Engineer: The target is a DUF4286 domain-containing protein from Sporocytophaga: MIIYNLTLVSLPEIQTKVLSEIKSNYIPALQKNKHGLNHKVMKVLSGEGNESTFALQVSFESQDNYISFIDTYEYILIEEIQKKFPNQVMPFATLLEEL

The starting nanobody, numbered sequentially rather than by an antibody scheme, is: EVQLVESGGGLVQAGGSLGLSCSASGLSVSSSSTGWYRQAPGKQREFVARIFTDGSTRYADTVKGRFTISRDNAKNTVYLQMNSLKPEDTAVYYCSSFDELFRLYWGQGTLVTVSS

Modelled complex:
Amino acid sequence: MIIYNLTLVSLPEIQTKVLSEIKSNYIPALQKNKHGLNHKVMKVLSGEGNESTFALQVSFESQDNYISFIDTYEYILIEEIQKKFPNQVMPFATLLEEL
Amino acid sequence: EVQLVESGGGLVQAGGSLGLSCSASGLSVSSSSTGWYRQAPGKQREFVARIFTDGSTRYADTVKGRFTISRDNAKNTVYLQMNSLKPEDTAVYYCSSFDELFRLYWGQGTLVTVSS
């Protein structure tokens, strides 16, 4: 299982709005466009006290499915986040393999 | 060190053809998934074509039927043949590759200009 893990760092005062966008817009759009098998949002508890951090995880069956997501949609997702939260949310992605 | 080096860019008239090459070193194109992206001035980067490790291919709708991606494992090179070129195809074309460990590499790009 391959997991695209998108970390979203923001100031605490906007965390409710960021979570709302993840649940109401980003996850539903991923599901509608058939990107990924499972979609989870988690709050990162161990971090800087002056930051709020969420992890949006999208699971893929194969490398090809992940590559297709990167080729066709990941940049749209990132641009939508940056457009909604200009200079307020710092996204960065890591790729994980479930052992 | 992985390097991807694009070549073959230039000026071409609309309706013409141009072939791009992506020469790889430090990774094997036979065991990686190599593709082409393009970025026009003031626009977002967009996907063009990809050849997967099993040899299957995928194309953006805007280039289907006009562009062909292929791979020469002996030369460690991926090609993009572009036919029936339009002014809208004007962009910097980037080669990118995922290795067998899912690490993503980019070339520096080659400029294609299609004049009307």

Analyst: All structures and outcomes here come from computation, not laboratory measurement.

Engineer: What does F98->A do in the binder's CDR3?

Analyst: It is predicted to be damaging. F98 rests against Y66, I67 and I70 on a target helix, and with alanine no reliable binding arrangement emerges. A lone methyl group probably leaves that hydrophobic patch uncovered. The starting design remains our reference.

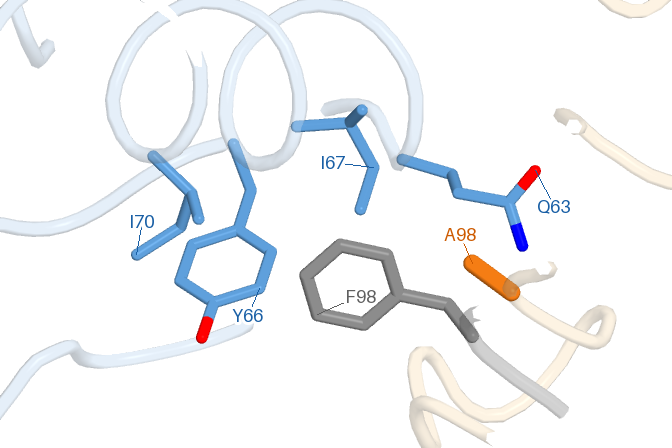
F98->A beside target Q63, Y66, I67 and I70, with the old side chain gray, the new one orange and target residues blue. In every panel, a dashed line is a polar contact in that particular model; the text counts only contacts that most of the models share.

Engineer: And S33->L, in CDR1?

Analyst: Predicted binding is reduced, so serine stays. It only grazes the target's I67, and a larger nonpolar group might seem a good match, but the leucine mutant has no dependable placement. There may be too little room for it.

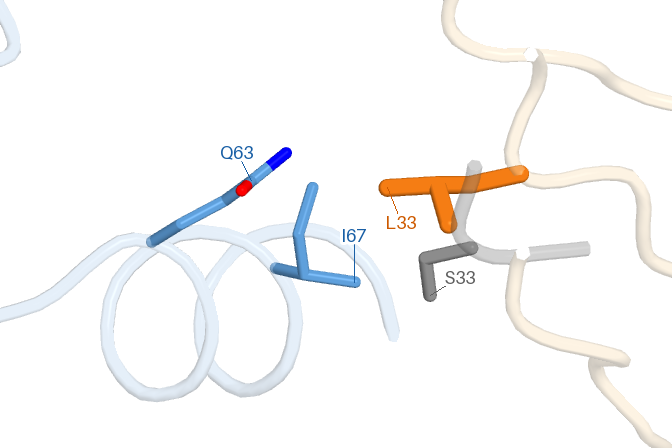
S33->L near target Q63 and I67.

Engineer: Back in CDR3, how does F98->V fare?

Analyst: This mutant is expected to be a weaker binder and is set aside. The ring's packing against target Y66, I67 and I70 gives way to an uncertain complex. Valine is hydrophobic, but perhaps too short to reach across the patch.

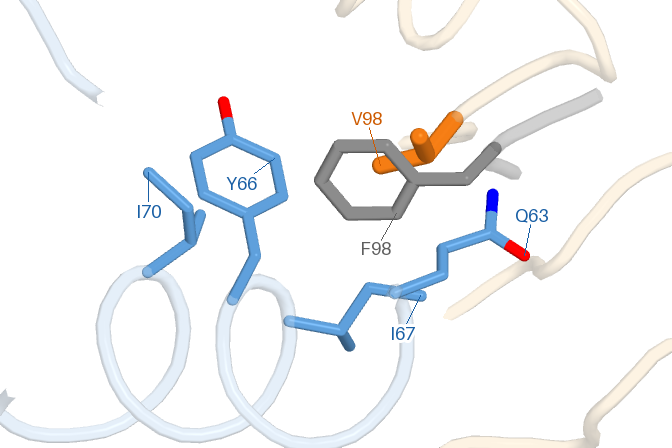
F98->V with target Q63, Y66, I67 and I70.

Engineer: What about F98->L?

Analyst: That is predicted to be advantageous, and it becomes the reference. Leucine gives up the target's I70 but keeps Y66 and I67, and it adds packing and a backbone hydrogen bond with Q63. It plausibly offers the reach that alanine and valine lack while settling against the helix more easily than a rigid ring.

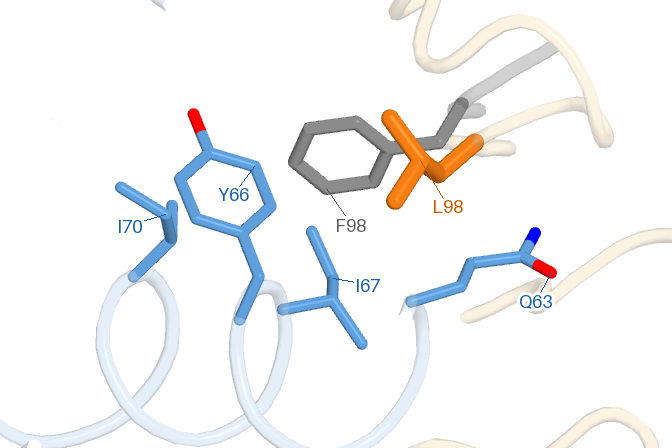
F98->L with target Q63, Y66, I67 and I70.

Engineer: What happens with R58->N in CDR2 together with F102->Y in CDR3?

Analyst: Predicted binding is improved, and both replacements carry forward. Tyrosine retains the ring's packing on target I2, Q63, Y66 and L95, loses that on S62, and adds a hydrogen bond to the backbone of Q63. Position 58 trades a hydrogen bond to target S68 for a faint touch on T72, and framework Q44 stops packing on target E79. The new hydrogen bond is an appealing explanation, but neither replacement can be credited separately.

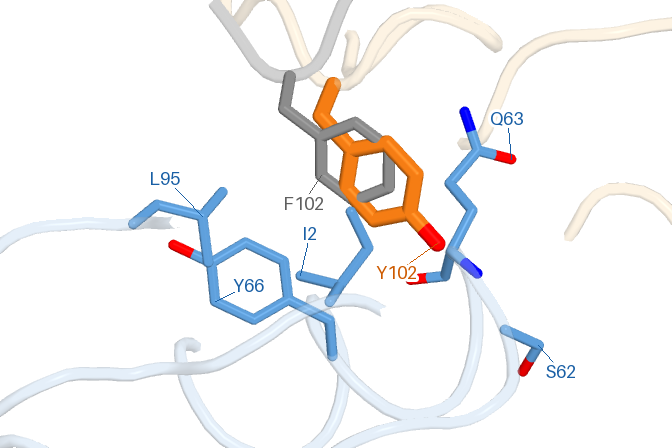
F102->Y among target I2, S62, Q63, Y66 and L95.

Engineer: How does S33->P compare with that reference?

Analyst: It is expected to be a stronger binder and takes over as the reference. Serine merely brushes target Q63, D64 and I67, whereas proline packs against Q63 and I67. The binder's S31 also gains a backbone hydrogen bond to Q63, and Y102 bonds to the backbone of target S62. Proline's compact ring may fill a space too tight for leucine while steadying the loop.

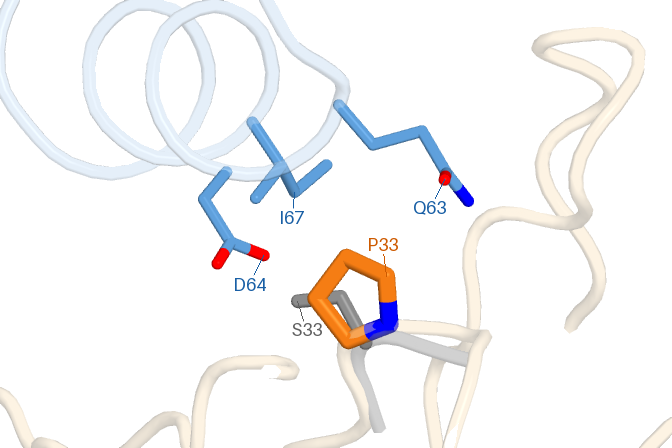
S33->P beside target Q63, D64 and I67.

Engineer: What is the effect of D54->T in CDR2?

Analyst: Predicted binding is sharply reduced, so we keep aspartate. D54 lies near the target's D64, and removing one of two neighboring negative charges would ordinarily help. Yet the mutant finds no convincing position on the target. The contacts do not explain this.

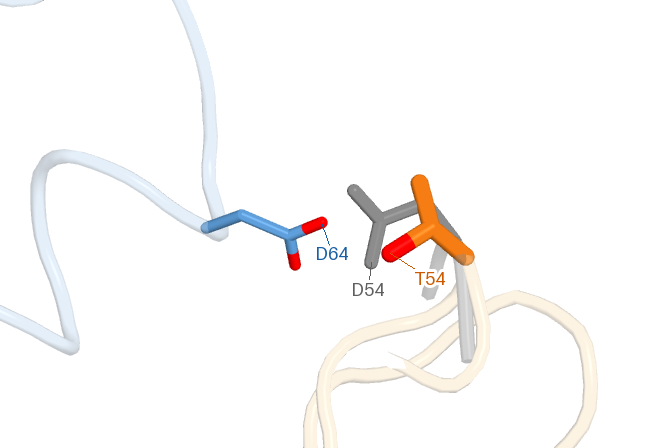
D54->T near target D64, with the mutant overlaid on the reference's pose.

Engineer: Suppose we combine R50->K in CDR2 with L98->I.

Analyst: The pair is predicted to be very damaging, and neither is kept. Lysine preserves the salt bridge to target D71 but loses arginine's packing on I67 and D71. Isoleucine keeps Y66, I67 and the backbone hydrogen bond to Q63, but no longer packs on Q63. The binder's P33 gains contact with target D64. Charge and hydrophobicity are conserved, so shape seems to matter, though either replacement could be responsible.

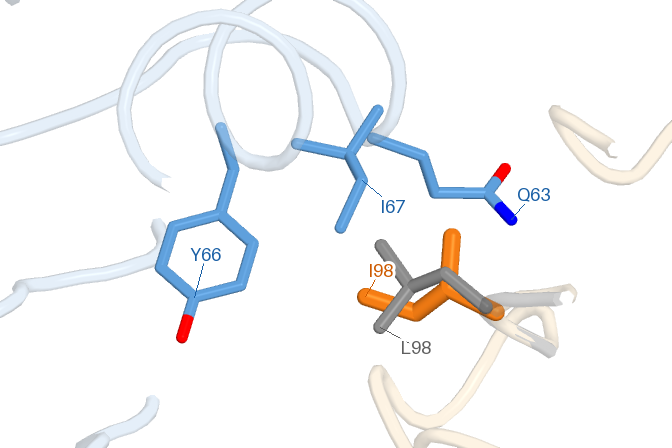
L98->I with target Q63, Y66 and I67.

Engineer: And E100->N with Y102->I, both in CDR3?

Analyst: This is expected to be a much weaker binder, leaving the reference in place. E100 hardly contacts target Q63, while Y102 packs on I2, S62, Q63, Y66 and L95 and bonds to the backbone of S62 and Q63. The mutant yields no trustworthy complex. Losing tyrosine is a likely factor, but E100 could also support the loop.

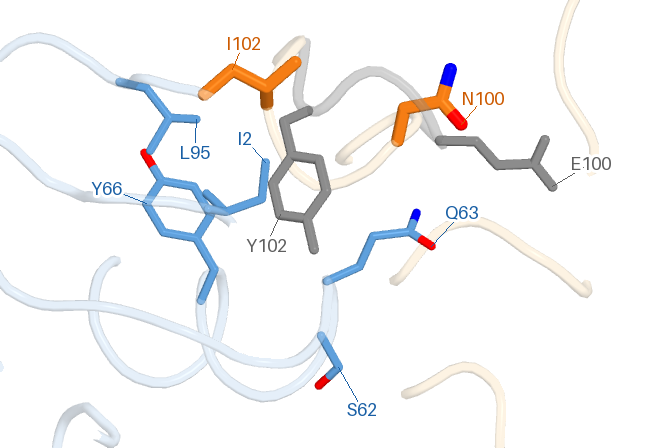
Y102->I and E100->N, overlaid on the reference's pose, with target I2, S62, Q63, Y66 and L95.

Engineer: What does L98->R do?

Analyst: Predicted binding is greatly reduced, and leucine stays. Arginine packs only on target I67, losing Y66 and both interactions with Q63. The binder's S31 and P33 also lose their hold on Q63, and T53 loses its backbone hydrogen bond to target D64, although N58 gains a bond to target S68. A long, charged side chain on this hydrophobic patch probably unsettles the neighboring loops.

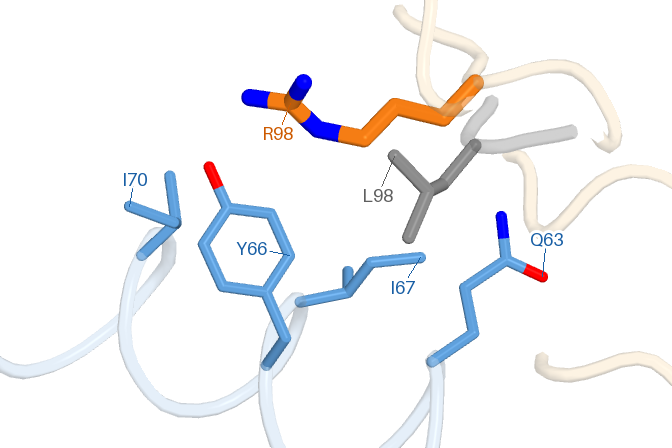
L98->R with target Q63, Y66, I67 and I70.

Engineer: How about F52->Y in CDR2 plus Y102->R?

Analyst: Together they are predicted to be severely damaging and are dropped. Y52 packs on target D64, I67 and S68 just as phenylalanine does. R102 keeps I2 and L95 and forms a salt bridge with target E97, but abandons S62, Q63 and Y66. The binder's D99 also loses its backbone hydrogen bond to Q63. The lost contacts point toward position 102.

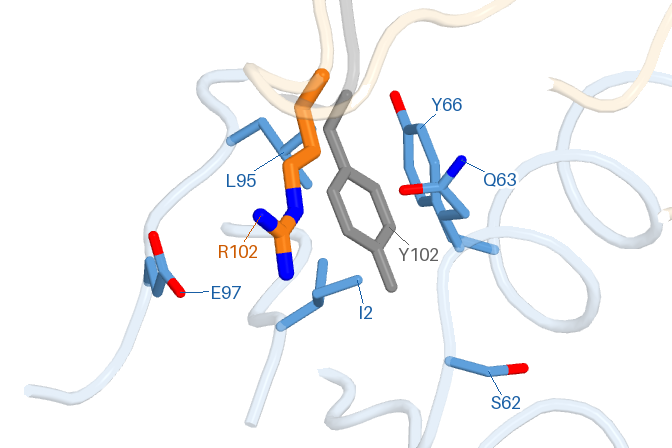
Y102->R with target I2, S62, Q63, Y66, L95 and E97.

Engineer: And F52->Y paired with N58->S?

Analyst: Predicted binding is essentially unchanged, so the reference stands. Y52 again covers target D64, I67 and S68. Position 58 goes from skimming target T72 to no lasting contact, and the binder's D54 gains a backbone hydrogen bond to D64. Tyrosine thus appears tolerated at 52, which suggests that R102 causes the previous mutant's decline despite its salt bridge.

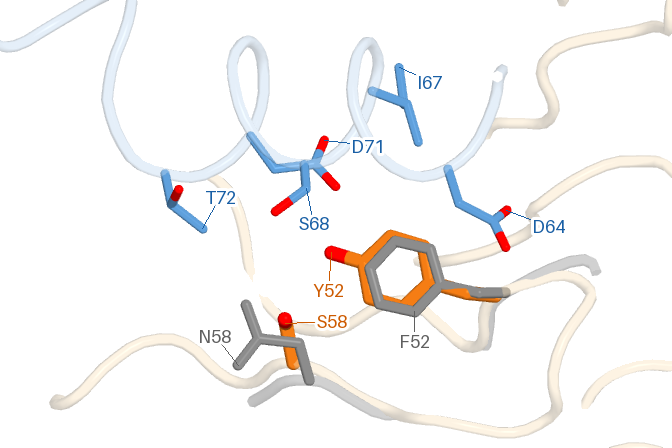
F52->Y and N58->S with target D64, I67, S68, D71 and T72.

Engineer: What comes of D99->S with Y102->I in CDR3?

Analyst: The mutant is expected to be a weaker binder and is not adopted. Serine keeps the bond from position 99 to target Q63, as a backbone interaction allows. Isoleucine still packs on I2, Q63, Y66 and L95, but loses S62 and both hydrogen bonds to the target's backbone. Those bonds may matter beyond nonpolar packing, although D99->S could contribute.

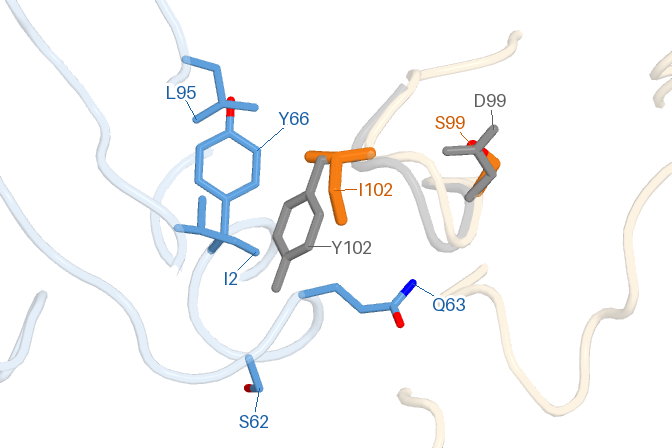
Y102->I and D99->S with target I2, S62, Q63, Y66 and L95.

Engineer: What if we reverse a charge with D54->R?

Analyst: It is predicted to be highly damaging, so D54 remains. Arginine could in principle pair with the target's D64, but no well-defined complex results. Since neutral threonine also fares badly, aspartate may help shape CDR2, a role that would outweigh the repulsion.

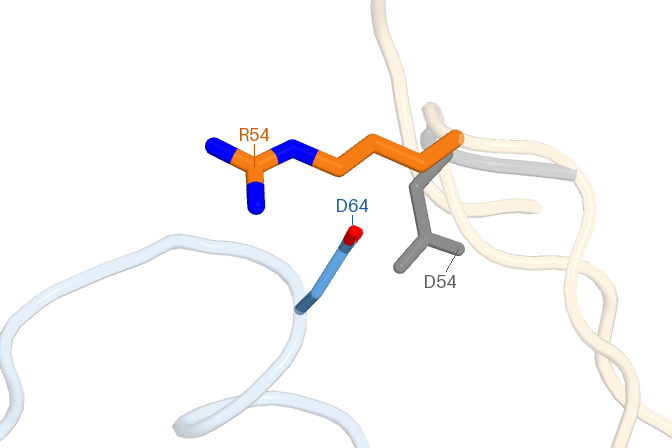
D54->R near target D64, with the mutant superimposed on the reference's pose.

Engineer: How does F52->M with Y102->R turn out?

Analyst: Predicted binding is reduced substantially, and the reference holds. Two aromatic rings disappear, one from target D64, I67 and S68, the other from the patch around I2, Y66 and L95, and the mutant cannot be placed reliably. With R102 already suspect, this says little about methionine itself.

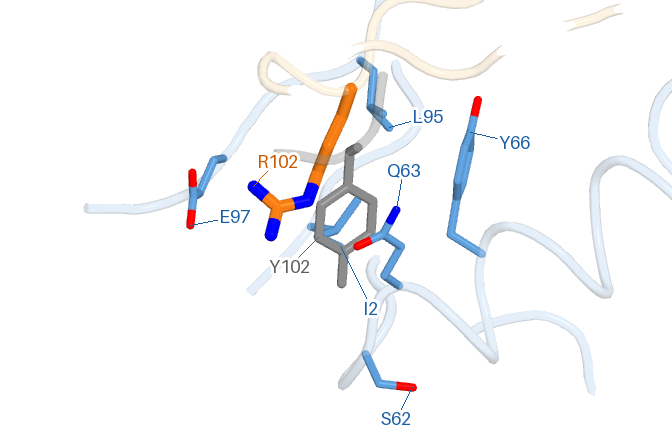
Y102->R with target I2, S62, Q63, Y66, L95 and E97.

Engineer: And T53->E, in CDR2?

Analyst: That is expected to be a far weaker binder, so threonine is retained. T53 packs on the target's D64 and hydrogen-bonds to it through both backbone and side chain. Glutamate makes only glancing contact, and the binder's S31 loses its bond to target Q63. Replacing a hydroxyl donor with a negative charge probably repels D64.

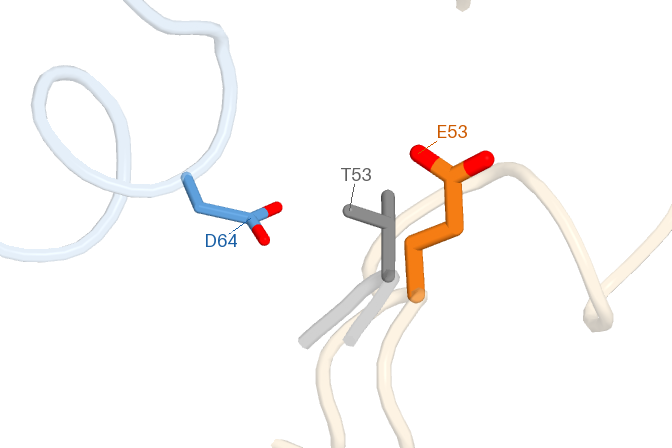
T53->E beside target D64.

Engineer: Which design is best overall?

Analyst: The one carrying S33->P, R58->N, F98->L and F102->Y, which has a confidently modelled interface and is predicted to bind far better than the start: EVQLVESGGGLVQAGGSLGLSCSASGLSVSSSPTGWYRQAPGKQREFVARIFTDGSTNYADTVKGRFTISRDNAKNTVYLQMNSLKPEDTAVYYCSSLDELYRLYWGQGTLVTVSS

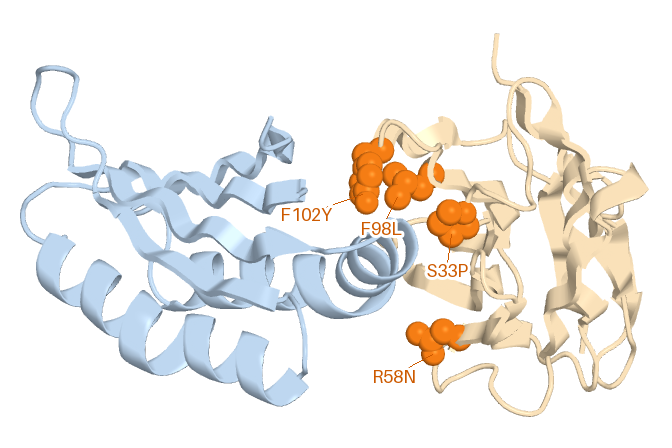
The final complex, with the target pale blue, the binder pale orange and side chains that differ from the start as orange spheres.

Engineer: So what does this target want from a binder?

Analyst: The predictions favor close coverage of the target helix from Q63 to D71. On the binder, that means compact proline at 33, leucine at 98 on target Y66 and I67, and tyrosine at 102, which reaches the strand residues I2 and L95 while bonding to the backbone of S62 and Q63. The backbones of S31, L98 and D99 also engage Q63.

In CDR2, they favor an aromatic ring at 52, threonine at 53 to bond with target D64, and aspartate at 54 despite its charge. R50, supported by framework Y37 and F47, holds target D71, while position 58 seems less demanding. They argue against leucine at 33, short side chains at 98, arginine at 98 or 102, and glutamate at 53. Isoleucine at 98 or 102 and lysine at 50 also look unfavorable, though they appear only alongside other replacements.